# Nanobody variants against a Thalassospira polysaccharide deacetylase

The nanobody covered a patch of helices and neighbouring loops on a polysaccharide deacetylase from Thalassospira. The helices presented two aspartates and a glutamine, while the loops offered aromatic and aliphatic side chains around an arginine.

Target: MGTWDDLRAELDCWAQSDKHATMWWRDDDAVSPTPQLEEILSCERSYHVPLALAVIPGKVEIDLVERLVETLDTRVLQHGWRHENHAPADRKKQELDDVRSTESVLADVQSGFDVLTARFASRFLPVMVPPWNRIAPGVMAGLPDIGLRGVSTFGARTQPCPVPGLLQVNTHIDVIDWRGTRGFVGEAACLDAMIAHLHQRRTGAVDEDETTGLLTHHLVHDVPTTAFLHDLFSFEHSALNWQAIAGVFPWQ

Starting nanobody: EVQLVESGGGVVQPGGSLRLSCAASGFTLSNYKMYWYRQAAGIERELIASISRKGLTYYADSVKGRFTISRDNSENTMYLQMNSLRAEDTGLYYCVKLDFAPGSFGIRILVWGQGTLVTVSS

Predicted structure:
Amino acid sequence: MGTWDDLRAELDCWAQSDKHATMWWRDDDAVSPTPQLEEILSCERSYHVPLALAVIPGKVEIDLVERLVETLDTRVLQHGWRHENHAPADRKKQELDDVRSTESVLADVQSGFDVLTARFASRFLPVMVPPWNRIAPGVMAGLPDIGLRGVSTFGARTQPCPVPGLLQVNTHIDVIDWRGTRGFVGEAACLDAMIAHLHQRRTGAVDEDETTGLLTHHLVHDVPTTAFLHDLFSFEHSALNWQAIAGVFPWQ
Amino acid sequence: EVQLVESGGGVVQPGGSLRLSCAASGFTLSNYKMYWYRQAAGIERELIASISRKGLTYYADSVKGRFTISRDNSENTMYLQMNSLRAEDTGLYYCVKLDFAPGSFGIRILVWGQGTLVTVSS
């Protein structure tokens, strides 16, 4: 069971190798400045941990645009189009599906890209975060044509570029127990997931260059989830580095 | 030198039609995602249509069904066909090229034309 001492021990190994254990923070489903969004924005401000918001472009409100102007460096990623399920009832939920024509799905994606470009300008980084972390291969292949240059789903990546011109950087720690209580997954589980991906990067079991990502969903946070986030963001170690979002997708 | 030159603007009555052109020079238009933006006096520029490199189109709700974006690769020219024009369509119409800053992930550079004026009035 993951403990803070176990995390410190893993981070000590990174420091001994003169390497930084890089981390990043992605939060999904933003459309407006709710009280729950304000909670995570206050974490960015108080702890100086950069935040990437996956914004639902077909539902985004102008008030969110105005609110993010006042943030330190909150960046916007594209969260599909309207976060609508297009998968048949007997399959897992998926917006960017293979049931509709690829052209139709890409038209939705293009609509979202163009809305976010117009609304957020330089705050919008051209990264697709597919709703439910699922995207049909044909749709993924079409993302660069639209102007997207990154994709973020969940779990250790198998390669940095799943299609030419598209860099993948995922998240690896999900704080919500979706299949169980739908509340906080637990401190030990979060720490285990964080330690596991960091350890696998250090030992070469996964791509060492994939920044380890924290996934949150502000709209479903409960008190224990929020308490854990405060504990995590206040945790300090010389090897731990929460990356600026523009640096998470290193390029050219 | 990259240049975008819009033309075809003018005065038209409500319900009328206009076809705007954007002549591109210094680059191959079909290799880039292109936009039409418009700006009414004293208001922010509004994205109204786009066309991807492979021809996939997008339209803002305010113009969907009335406006059509297209291009002619042999002429290196993009078009906006505007039908059923309304008074609220009055404004400067800009042709815009999407580019990316070298050496930086995802930093977009929008390259703007000078605009062509459309006036819809009785």

Every structure, gain, loss and tie described here was computed rather than measured. Each variant was built on the best design so far, called the template. Numbering ran sequentially along each chain, not by an antibody scheme, and residues belong to the binder unless marked as the target's.

## Phenylalanine in place of Ser104

Computed against the template, this CDR3 change was negative for binding. Ser104 had only grazed target Trp251 and Gln252. The variant could not be placed reliably on the target, so no contacts were available to explain the loss.

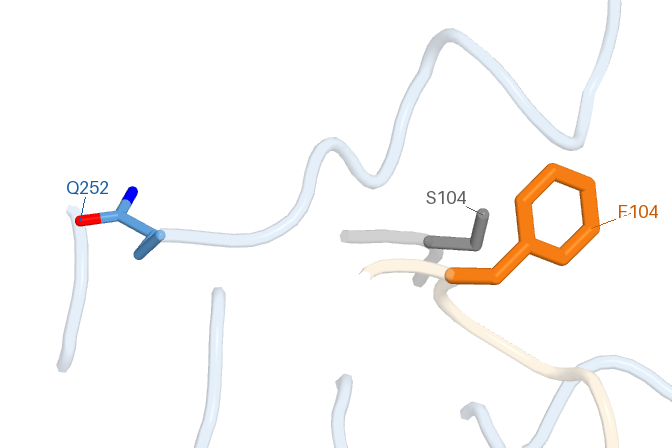
Phenylalanine (orange, new) in place of Ser104 (gray, old), with target Gln252 (blue). In every panel, a dashed line is a polar contact in that particular model; only those that persist from model to model count as bonds in the text.

## Isoleucine in place of Arg108

The Ile108 change was a large predicted improvement on the template. Arg108, in CDR3, had hydrogen-bonded to the backbone of target Ala121 and Phe124. Isoleucine gave up those bonds, stayed against target Phe124 and added target Pro126, suggesting that this patch suited a compact nonpolar side chain. Phe105 also gained a backbone hydrogen bond to target Arg149. The variant became the template.

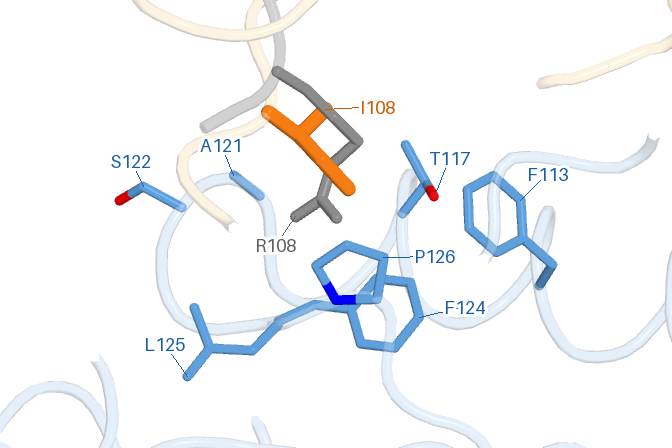
Isoleucine in place of Arg108, with target Ala121, Phe124 and Pro126.

## Leucine in place of Ser104, valine in place of Gly106

Predicted binding after these CDR3 changes was stronger. Position 104 remained peripheral, but Val106 nestled against target Leu125, Pro126, Ala246 and Phe249, where glycine had made little contact. Filling that nonpolar space probably helped, although neither change was tested alone. Both were carried forward.

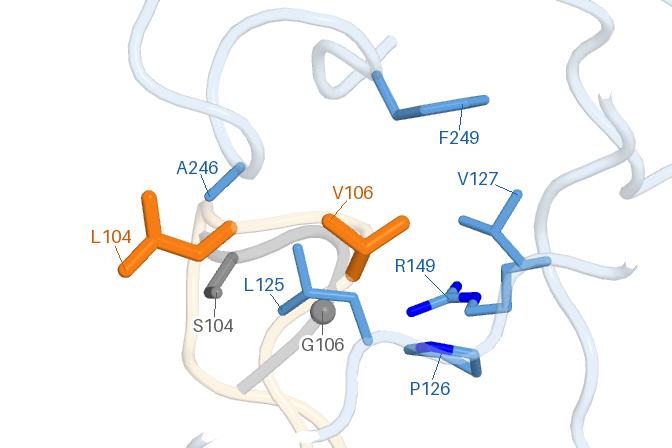
Valine in place of Gly106 and leucine in place of Ser104, with target Leu125, Pro126, Ala246 and Phe249.

## Arginine in place of Lys54

After this CDR2 change, modelled affinity was about the same. Position 54 traded a backbone hydrogen bond to target Asp145 for a salt bridge, and Arg53 gained a backbone-to-backbone bond with that aspartate. The exchange appeared roughly even, and the template stayed.

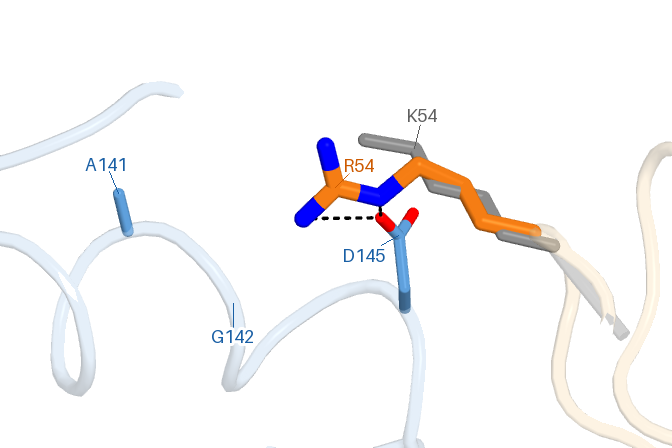
Arginine in place of Lys54, with target Asp145.

## Leucine in place of Lys33, lysine in place of Tyr35, asparagine in place of Ile51

This variant was predicted to perform far worse than the template. Lys33, in CDR1, had formed a salt bridge with target Asp114 and a hydrogen bond to target Gln110; leucine merely touched target Ile146. Lys35 supplied a new bridge to the aspartate, but relocating the charge apparently did not compensate. Position 51 made little contact in either form.

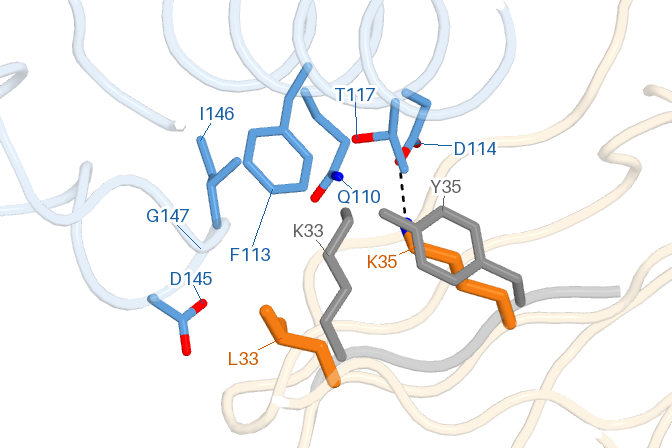
Leucine in place of Lys33 and lysine in place of Tyr35, with target Gln110 and Asp114.

## Alanine in place of Ser52, proline in place of Arg53, phenylalanine in place of Leu56

Computed against the template, these CDR2 changes were strongly negative for binding. Ala52 and Pro53 still touched target Asp145 but lost the hydrogen bonds and salt bridge to it, plausibly leaving its charge poorly satisfied. Phe56 reached target Glu103 and lost leucine's contacts with target Gln110.

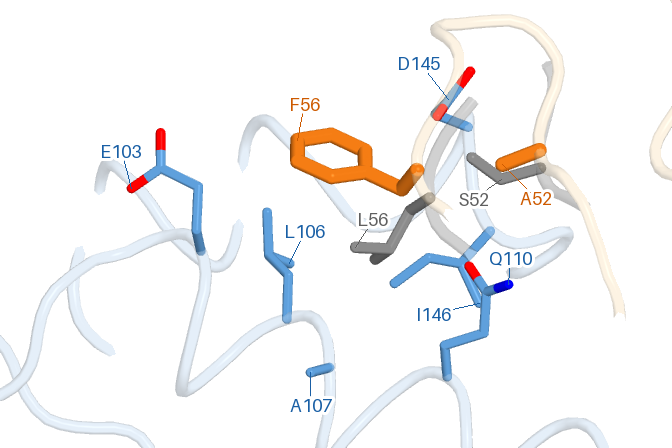
Phenylalanine in place of Leu56 and alanine in place of Ser52, with target Glu103, Gln110 and Asp145.

## Glutamine in place of Tyr58, tryptophan in place of both Val106 and Ile108

This set was a large predicted regression from the template. Both tryptophans reached more of the target's loops, yet Gln58 lacked tyrosine's packing against target Asp114, and Lys33 lost its hydrogen bond to target Gln110. Bulk in CDR3 may have disturbed the fit along the helix, though the effects were not separable.

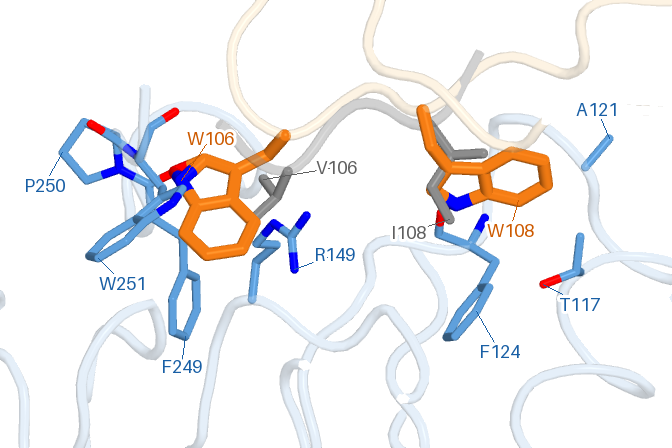
Tryptophans in place of Val106 and Ile108, with target Phe124, Phe249 and Trp251.

## Arginine in place of Lys54, tyrosine in place of Phe100, phenylalanine in place of Leu104

Modelled binding after these changes was stronger. Tyr100, in CDR3, kept the ring against target Arg149 and added a hydrogen bond to the backbone of target Gly147. Arg54 again formed a salt bridge with target Asp145, while Phe104 only skimmed the surface. Since Arg54 alone had been neutral, the new hydroxyl was a plausible but unproven contributor. All three entered the template.

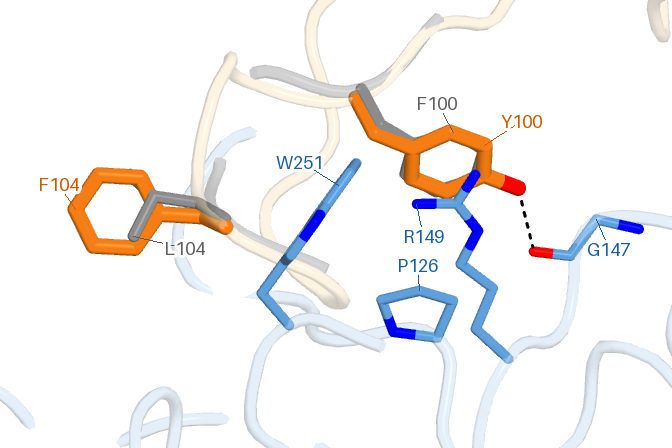
Tyrosine in place of Phe100 and phenylalanine in place of Leu104, with target Gly147, Arg149 and Trp251.

## Serine in place of Gly103, arginine in place of Phe104, serine in place of Leu110

After these CDR3 changes, predicted affinity was much lower. Ser110 lost leucine's packing against target Thr117, while positions 103 and 104 had scarcely touched the target. The contacts did not account for so large a drop.

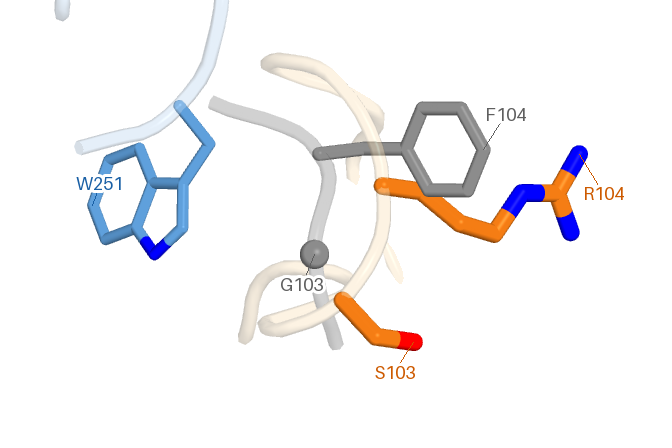
Arginine in place of Phe104 and serine in place of Gly103, with target Trp251.

## Glycine in place of Ser52, phenylalanine in place of Tyr100, glutamate in place of Phe105

In the modelling, this variant performed far worse than the template. Phe105 had lain among target Arg149, Leu167, Pro250, Trp251 and Gln252; glutamate touched only target Ala246 and formed no salt bridge with the arginine. A carboxylate probably suited this largely nonpolar site poorly. Phe100 also lost the bond to target Gly147, while position 52 remained marginal.

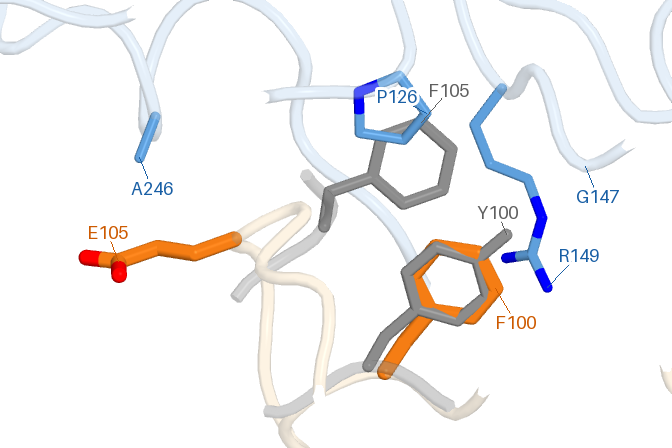
Glutamate in place of Phe105 and phenylalanine in place of Tyr100, with target Arg149 and Ala246 and the old binder overlaid on the new pose.

## Glutamine in place of both Tyr100 and Phe105, valine in place of Gly103

Computed against the template, this combination was strongly negative for binding. Gln100 preserved the bond to target Gly147 and added one to target Arg149, and Val103 made only glancing contact. Gln105 lost nearly all the ring's contacts, again suggesting a need for aromatic packing there.

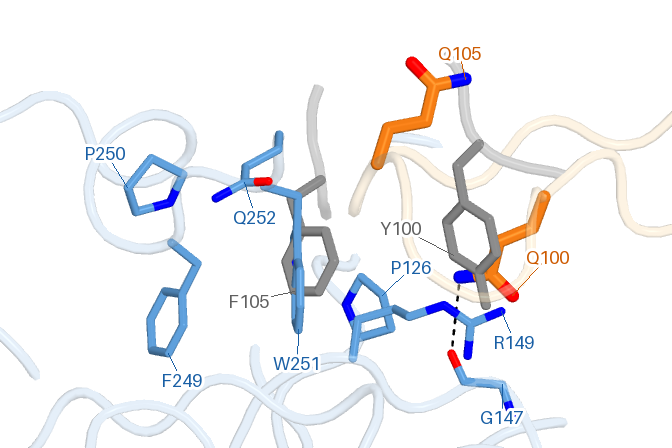
Glutamines in place of Tyr100 and Phe105, with target Gly147, Arg149 and Trp251.

## Leucine in place of Arg53, lysine in place of both Arg54 and Tyr58

These CDR2 changes were a predicted regression from the template. Both salt bridges to target Asp145 disappeared, although hydrogen bonds to it remained. Lys58 bonded to target Ser111 but lost the ring's contact with target Asp114. Either loss could have mattered.

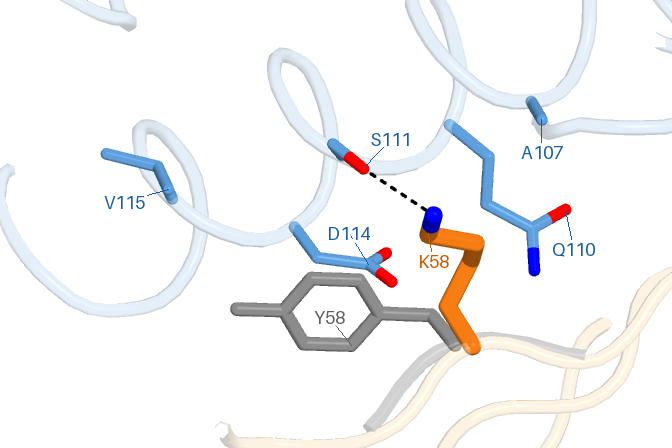
Lysine in place of Tyr58, with target Ser111 and Asp114.

## Tyrosine in place of Phe105

Predicted binding after the Tyr105 change was about the same. The ring kept most of its packing and added hydrogen bonds to the backbone of target Arg149 and Gly165. These perhaps only repaid the cost of stripping water from the hydroxyl. The template kept phenylalanine.

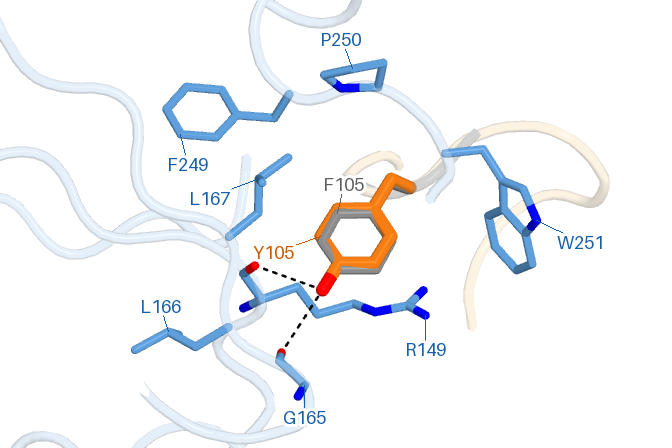
Tyrosine in place of Phe105, with target Arg149, Gly165 and Leu167.

## Isoleucine in place of Lys33, histidine in place of Tyr58

After this pair, computed affinity was lower. Ile33 retained contact with target Ile146 but could not reproduce lysine's polar bonds to target Gln110 and Asp114. His58 bonded to target Ser111 and also left the aspartate, whose reduced engagement likely contributed.

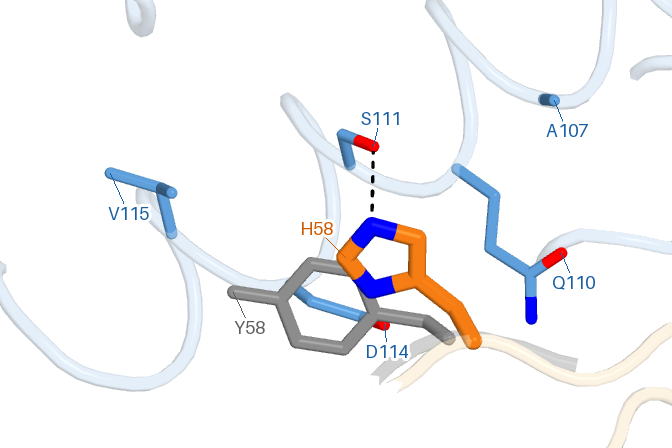
Histidine in place of Tyr58, with target Ser111 and Asp114.

## Arginine in place of Lys33, tyrosine in place of Ile108

This variant was predicted to perform far worse than the template. It yielded no dependable bound structure, so the cause stayed uncertain. Larger side chains may have crowded the sites at target Asp114 and Phe124, even with the charge at position 33 preserved.

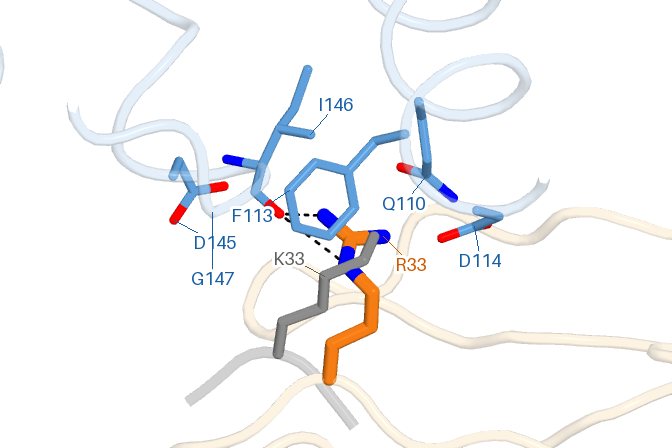
Arginine in place of Lys33, with target Gln110 and Asp114.

## Tyrosine in place of both Ser52 and Phe105, lysine in place of Arg54

Computed against the template, this trio was strongly negative for binding. No trustworthy pose emerged. Tyr105 and Lys54 had each been tolerated earlier, so suspicion fell on Tyr52, which put a large ring where a small serine had sat beside target Asp145.

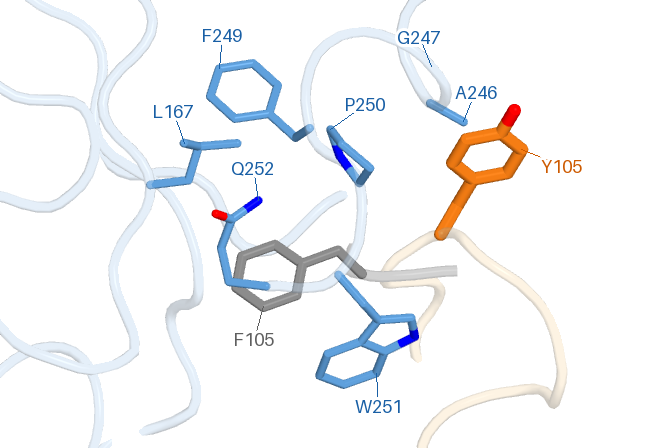
Tyrosine in place of Phe105, with target Leu167, Phe249 and Trp251.

## Threonine in place of both Ser50 and Arg54, isoleucine in place of Leu56

These CDR2 changes marked a predicted step back from the template. Thr50 kept the hydrogen bond to target Asp114, and Thr54 replaced a salt bridge to target Asp145 with hydrogen bonds. Ile56 lost leucine's hold on target Leu106 and Gln110, perhaps because branching nearer the backbone fitted the helix poorly.

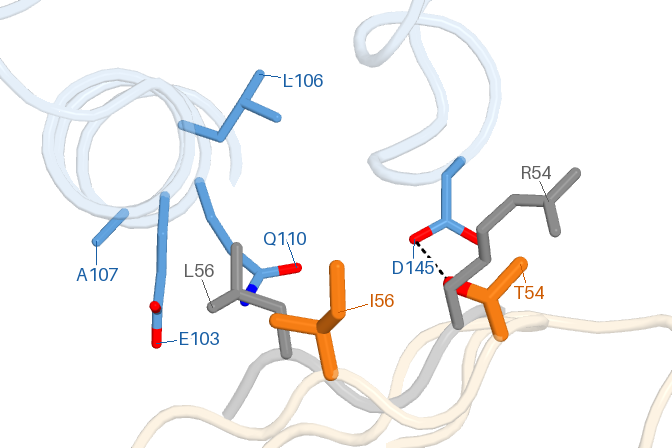
Threonine in place of Arg54 and isoleucine in place of Leu56, with target Leu106, Gln110 and Asp145.

## The final template and the target's preferences

The best design carried arginine in place of Lys54, tyrosine in place of Phe100, phenylalanine in place of Ser104, valine in place of Gly106 and isoleucine in place of Arg108. It was predicted to bind far better than the start, with a confidently modelled interface.

Final nanobody: EVQLVESGGGVVQPGGSLRLSCAASGFTLSNYKMYWYRQAAGIERELIASISRRGLTYYADSVKGRFTISRDNSENTMYLQMNSLRAEDTGLYYCVKLDYAPGFFVIIILVWGQGTLVTVSS

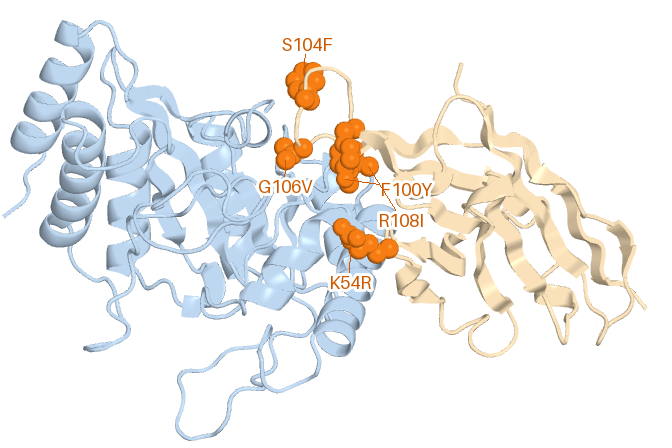
The final complex, with the target pale blue, the binder pale orange and the changed side chains as orange spheres.

Against the target's loops, the predictions favored moderately sized nonpolar side chains in CDR3. Ile108, beside target Phe124 and Pro126, was the only gain isolated to one change; Val106 and Tyr100 arrived in improved combinations. Position 105 appeared to need an aromatic ring, either phenylalanine or tyrosine. Position 104 gave no simple rule, since phenylalanine hurt at first but later joined the best design.

Against the helices, the predictions favored polar partners for both aspartates: Lys33, Tyr35 and Ser50 around target Asp114, and Arg53 with a basic residue at 54 beside target Asp145. Leu56 and Tyr58 supplied the neighbouring packing.

The predictions disfavored combinations that replaced Lys33, Arg53, Leu56, Tyr58 or Leu110, removed the ring at 105, or put large aromatics at 52, 106 or 108. Individual blame remained uncertain in those combinations, and extra contacts or hydrogen bonds alone did not ensure stronger predicted binding.